Scientist: The target is a bacterial HTH rpiR-type domain-containing protein, and its largely helical site mixes aromatic and aliphatic side chains with amides and charges. How does a binder cover the greasy parts while accommodating the polar groups beside them?

The target sequence is: MNKNQYYKRLILQNQIDDCRRVIDNSTNGRKTILLDTKQKEMFFELGTLFTAFLTKQDDKTHVKDLAKILSIPNATISRLFFEKDYLGFNKKKVLDALDSIERVSDKKFATLEEAQEKEVVC

The starting minibinder, 89 residues long, is: MSKIISIEELKKLKEKLEKNGDPKSDIIIALVEINEAIVRFAERNKKKMSKKKREEFEKRVAKIQKMIFKHKEKLLKLLKKYLEKEEKQ

Folding the sequences together gives this model.
Amino acid sequence: MNKNQYYKRLILQNQIDDCRRVIDNSTNGRKTILLDTKQKEMFFELGTLFTAFLTKQDDKTHVKDLAKILSIPNATISRLFFEKDYLGFNKKKVLDALDSIERVSDKKFATLEEAQEKEVVC
Amino acid sequence: MSKIISIEELKKLKEKLEKNGDPKSDIIIALVEINEAIVRFAERNKKKMSKKKREEFEKRVAKIQKMIFKHKEKLLKLLKKYLEKEEKQ
Repeated sequence: MNKNQYYKRLILQNQIDDCRRVIDNSTNGRKTILLDTKQKEMFFELGTLFTAFLTKQDDKTHVKDLAKILSIPNATISRLFFEKDYLGFNKKKVLDALDSIERVSDKKFATLEEAQEKEVVC
Repeated sequence: MSKIISIEELKKLKEKLEKNGDPKSDIIIALVEINEAIVRFAERNKKKMSKKKREEFEKRVAKIQKMIFKHKEKLLKLLKKYLEKEEKQ
């Protein structure tokens, strides 16, 4: 049980880092990026994993609920993570979305790490 | 490749891995259990879709199920680094 939550955090962090690298490796200095098919699948994977992992404890978490959880407009979440044909994005908005997912993932699964830290301190 | 791995198939895989007793099996068992969460998400969301959209969605989810297992060795490396830090405190 506790190992599964830790593994979820590691899987999400790996996907967040891969998606962040897509933006960081853009070389042209422009504010926008066009994502190719492979890159869009990486973002779909992250969105699906994140939503599926949150739904375990809350049966009613849906894509539209992510907007409230992440403080990001519904259209941005839908376009970035779930709409296959929407490819052009502002780089900063993508990085901000990734940062928000990272904060929720850390907070959601940090409770397990906090319990482990208390045991180690003893 | 186009079909989601079912809960029943995931349970069978888990049972085989538990009999193995190999410590590396613990991570694979956890990935199987995580994969079950993906199946539950997919089943909930499929109910709202037309037949054609459901088929496309299932293909994308099935790819995610297989990609999770392709990350096994990367996750083992990350987990090993984390466990080494925790042991040294």

Colleague: It lays its second and third helices across the site. All structures and outcomes here are computed, and none has experimental confirmation. Each mutant is compared with the incumbent, the best design so far.

Scientist: Binder Ile64, in helix 3, packs against the target's Phe44, Glu45, Thr48 and Leu49. What does I64L do?

Colleague: Predicted binding is unchanged, so Ile stays. Leucine keeps Glu45 and Thr48 but lets go of Phe44 and Leu49, which suggests that this position need not reach those hydrophobic residues.

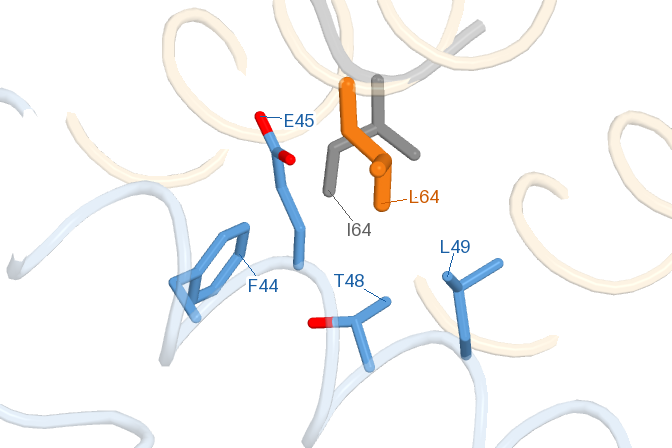
I64L beside target Phe44, Glu45, Thr48 and Leu49, with the old side chain gray, the new one orange and target residues blue. Only one of the repeated predictions is pictured each time, with dashes for its possible hydrogen bonds; the text goes by what most predictions agree on, which may be fewer bonds.

Scientist: In helix 2, binder Leu31 only grazes target Ile11. What about L31F?

Colleague: It scores about the same and is not kept. The ring also just brushes Ile11, so the added bulk apparently finds little more to cover.

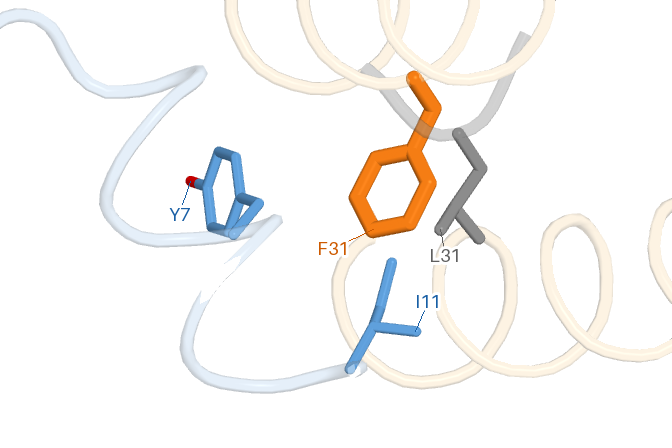
L31F with target Tyr7 and Ile11.

Scientist: Consider A30F/L31E/F41K/R60V. Binder Ala30 rests on target Tyr7, Leu31 is near Ile11, and Phe41 covers Thr48, Thr51 and Ala52. Binder Arg60 pairs with target Glu41 and lies against Phe44.

Colleague: This mutant is predicted to bind far worse and is dropped. It has no reliable placement on the target, so there are no new contacts to read. Replacing a packed ring with a charge and removing a salt bridge are both plausible costs, but the swaps cannot be judged separately.

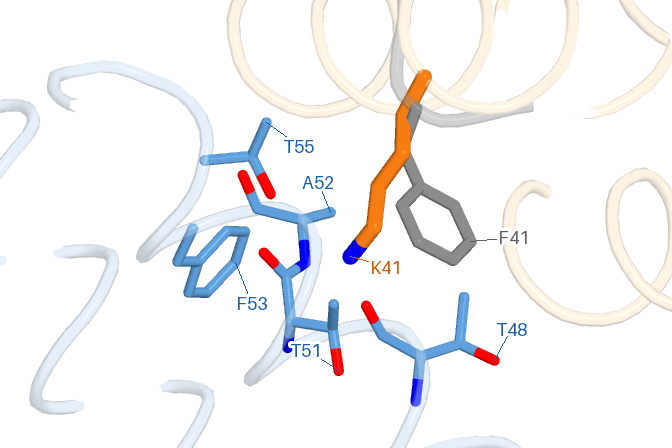
F41K, laid onto the earlier design's pose, with target Thr48, Thr51, Ala52, Phe53 and Thr55.

Scientist: And I64T, at the binder isoleucine that touches target Phe44, Glu45, Thr48 and Leu49?

Colleague: That is predicted to improve binding, and it becomes the incumbent. Threonine touches Glu45 and Thr48, just as leucine does, so those contacts alone don't explain the gain. A smaller, partly polar residue may suit these polar neighbors and let the helices settle differently. Elsewhere, binder Glu33 gains a salt bridge to target Lys8, and binder Leu31 now packs against Ile11.

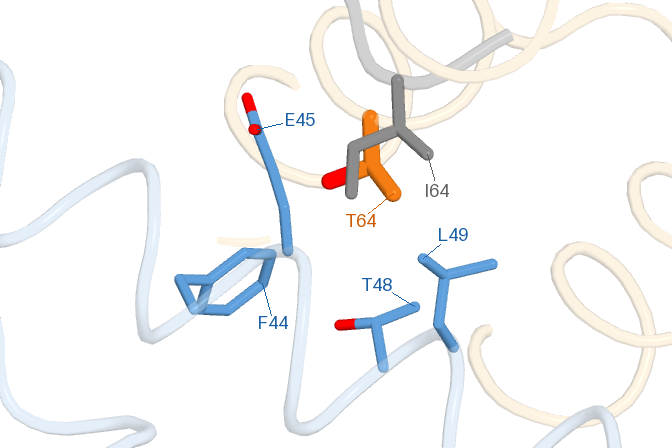
I64T with target Phe44, Glu45, Thr48 and Leu49.

Scientist: Further along helix 3, binder His71 lies against target Ile11 and Asn14. How does H71K fare?

Colleague: It is expected to help and is carried forward. Lysine hydrogen-bonds to target Asn14 and Gln15 and forms a salt bridge with Asp18. A long, flexible chain with a positive tip probably serves this cluster of amides and an acid better than a short, mostly neutral ring.

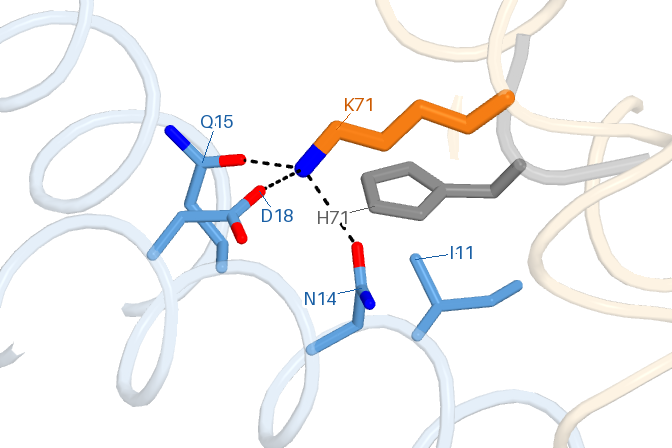
H71K with target Ile11, Asn14, Gln15 and Asp18.

Scientist: What of R44Q/E86R? Binder Arg44 now hydrogen-bonds to the backbone of target Thr61 and leans on His62, while binder Glu86 has no lasting contact.

Colleague: Predicted binding is unchanged, and neither swap is kept. Glutamine makes the same contacts with that loop, so they evidently need no positive charge. The new Arg86 touches target Glu117, without any net benefit to the mutant.

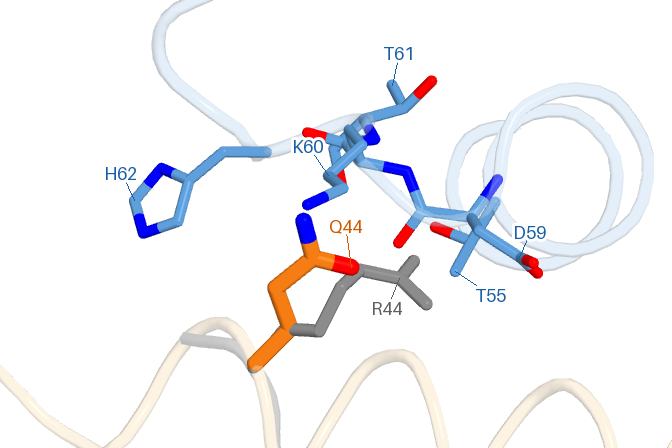
R44Q with target Thr55, Asp59, Lys60, Thr61 and His62.

Scientist: Binder Asp26, in helix 2, sits against target Tyr7. Does D26E matter?

Colleague: The two are level by the score, so Asp remains. The longer acid only skims Tyr7, which suggests that this contact contributes little.

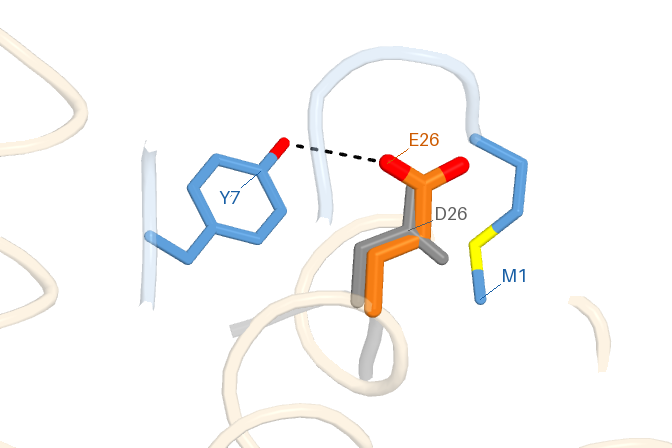
D26E with target Met1 and Tyr7.

Scientist: Take F57L/K74R, both in helix 3. Binder Phe57 packs against target Phe44. Binder Lys74 touches Asn14 and pairs with Asp18, close to the like charge of target Arg21.

Colleague: The pair is predicted to impair binding and is set aside. Leucine still meets Phe44, while arginine keeps the salt bridge, loses Asn14 and remains near Arg21. The cost could lie in giving up ring-to-ring packing, in the arginine's fit, or in both.

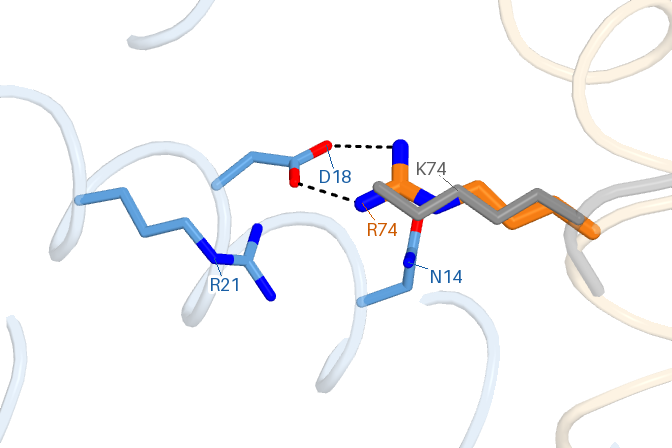
K74R with target Asn14, Asp18 and Arg21.

Scientist: What happens with I38E/F41T? In helix 2, binder Ile38 touches target Thr48, and Phe41 spans Thr48, Thr51 and Val63.

Colleague: Predicted binding is sharply reduced, with no dependable docking arrangement, and the incumbent stays. An acid and a small alcohol probably cannot cover the methyl-rich surface that these hydrophobic residues do. Both mutants that remove the ring at binder position 41 fare badly, though each carries other swaps.

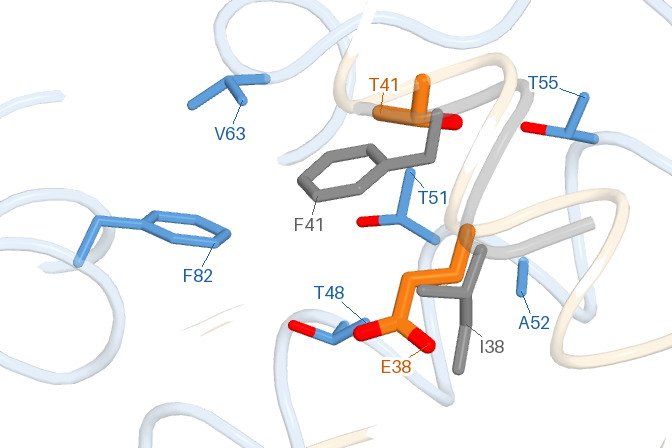
F41T and I38E with target Thr48, Thr51, Ala52, Thr55, Val63 and Phe82.

Scientist: Now F41Y/N45R/L79Y/Y82D. Binder Phe41 has those same partners, and Asn45 hydrogen-bonds to the backbone of target Val63. In helix 3, binder Leu79 touches target Tyr6 and Tyr7, and binder Tyr82 touches Tyr6.

Colleague: This mutant is superior by the score, and all its swaps enter the incumbent. Binder Tyr41 keeps a ring on Thr48 and Thr51, and Arg45 lies against target Phe82. Binder Tyr79 has only a glancing contact with Tyr7, and Asp82 has no consistent partner. Arginine against an aromatic ring is often favorable and may contribute, but no single swap can claim the gain. Packing against Tyr6 seems dispensable.

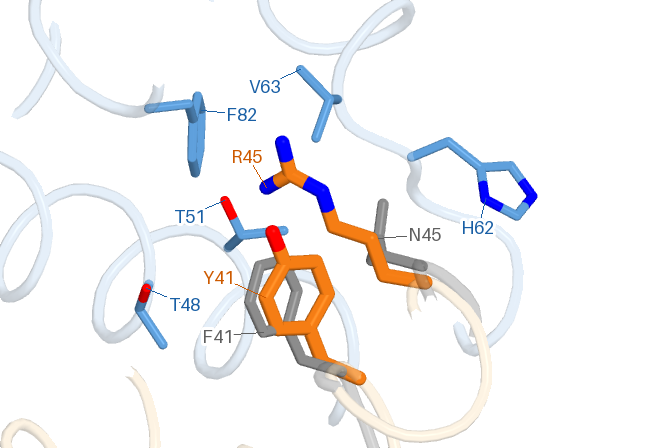
F41Y and N45R with target Thr48, Thr51, His62, Val63 and Phe82.

Scientist: How about Y41F/K48H? Binder Tyr41 rests on target Thr48 and Thr51, while binder Lys48 has no stable contact.

Colleague: Predicted binding stays about the same, so Tyr and Lys remain. Phenylalanine reaches target Ala52 and Val63 as well, and His48 finds no regular partner. I infer that the ring matters more than its hydroxyl.

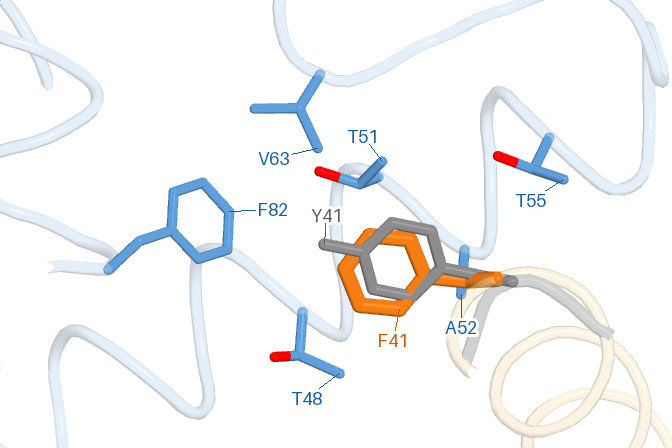
Y41F with target Thr48, Thr51, Ala52, Thr55, Val63 and Phe82.

Scientist: Binder Lys71 now runs along target Ile11, hydrogen-bonds to Asn14 and Gln15, and pairs with Asp18. What does K71H give?

Colleague: It is expected to hurt, so lysine stays. Histidine retains only packing against Asn14, losing the hydrogen bonds and the salt bridge. Single swaps in both directions agree, which supports the idea that lysine's reach and charge matter here.

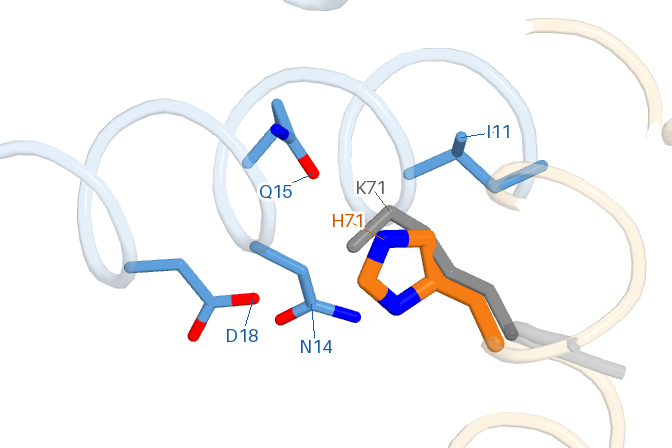
K71H with target Ile11, Asn14, Gln15 and Asp18.

Scientist: Binder Glu33, in helix 2, hydrogen-bonds to target Asn4 and makes a salt bridge with Lys8. And with E33D?

Colleague: Predicted binding is unchanged, and Glu is retained. Aspartate preserves both interactions, perhaps because the flexible target lysine can accommodate either length.

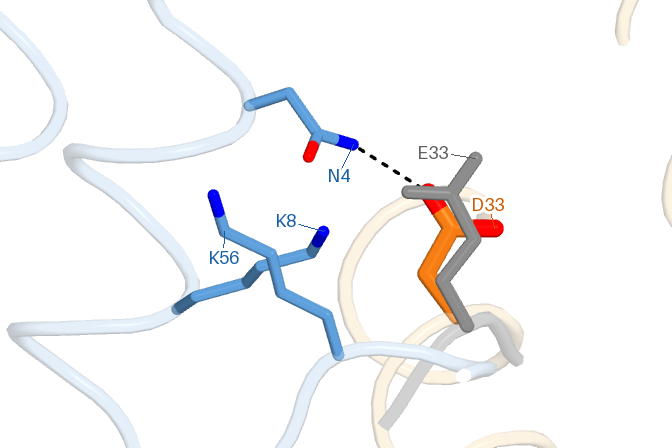
E33D with target Asn4, Lys8 and Lys56.

Scientist: Then there is A30S/E56Y. Binder Ala30 now sits in light contact with target Asn4, Tyr7 and Lys8. Binder Glu56, in helix 3, forms a salt bridge with target Lys84.

Colleague: The mutant is inferior by the score and is discarded. Serine hydrogen-bonds to Asn4 and touches Tyr7. Tyrosine packs against Phe44 and Lys84 but cannot make the salt bridge, and binder Arg60 loses its hydrogen bond to the backbone of target Phe82. The new contacts may not repay those losses, though neither swap is isolated.

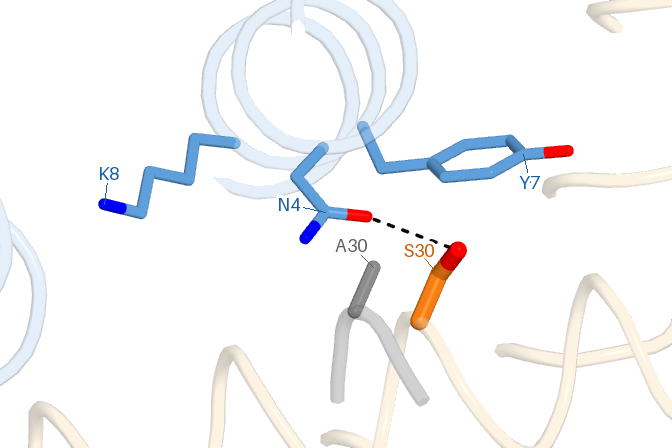
A30S with target Asn4, Tyr7 and Lys8.

Scientist: What about A30I/E87K? That alters the same lightly touching binder alanine, along with Glu87, which has no persistent contact in helix 3.

Colleague: It is predicted to bind better and becomes the incumbent. Isoleucine packs against target Asn4, Tyr7 and Lys8, and binder Ile34 gains contact with target Phe53. Lys87 remains without a partner. Filling the space that alanine leaves is the likelier explanation, but the charge reversal could also contribute.

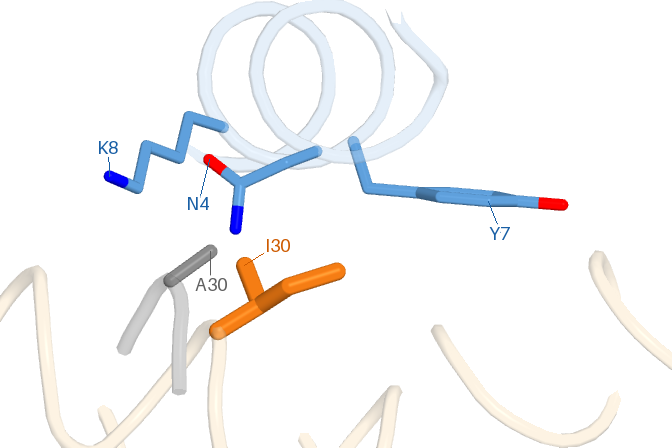
A30I with target Asn4, Tyr7 and Lys8.

Scientist: Binder Lys80, in helix 3, makes no sustained contact with the target. What does K80E do?

Colleague: It is expected to make little difference and is not adopted. Glutamate also stays clear of the target, so the charge here probably matters little.

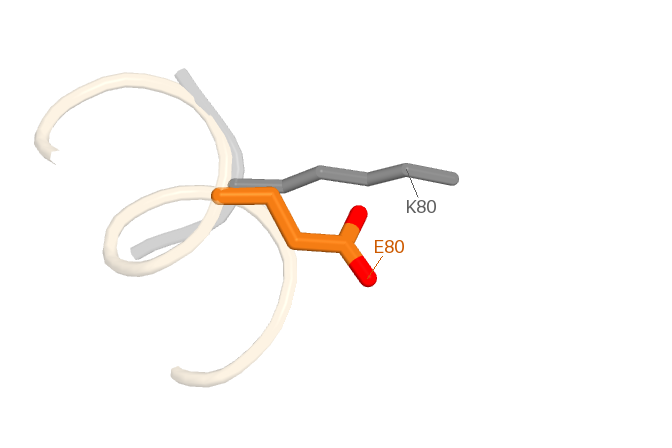
K80E, with no target residue close enough to be drawn.

Scientist: Which design comes out best overall?

Colleague: The one carrying A30I/F41Y/N45R/I64T/H71K/L79Y/Y82D/E87K. It is predicted to bind far better than the start, with a confidently modelled interface in which binder Asp82 now hydrogen-bonds to target Tyr7.

Its sequence is: MSKIISIEELKKLKEKLEKNGDPKSDIIIILVEINEAIVRYAERRKKKMSKKKREEFEKRVAKTQKMIFKKKEKLLKLYKKDLEKEKKQ

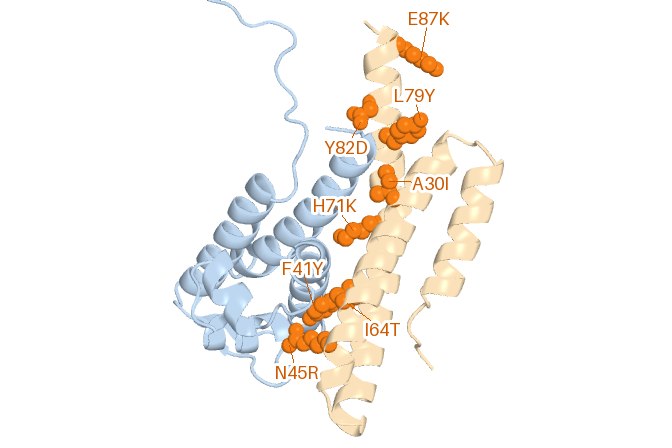
The final complex, with the target pale blue, the binder pale orange and side chains that differ from the start shown as orange spheres.

Scientist: So what does this target want from a binder?

Colleague: On helix 2, the predictions favor hydrophobic cover. Binder Ile27, Ile30, Leu31 and Ile34 spread over target Tyr7, Ile11 and their neighbors, and position 41 takes Phe or Tyr against Thr48 and Thr51. Either acid at binder position 33 serves target Asn4 and Lys8, while binder Arg45 rests on target Phe82.

On helix 3, the clearest preferences are binder Thr64 beside target Glu45 and Thr48, and binder Lys71 reaching Asn14, Gln15 and Asp18. Less directly, the predictions favor keeping binder Phe57 on target Phe44, Lys74 beside Asn14, and the salt bridges from binder Glu56 and Arg60 to target Lys84 and Glu41.

They argue against histidine at binder position 71 and, on evidence from combined swaps only, against charged or small polar residues at 38 and 41. Extra contacts alone are no guarantee of better predicted binding, since each side chain has to suit the chemistry it faces.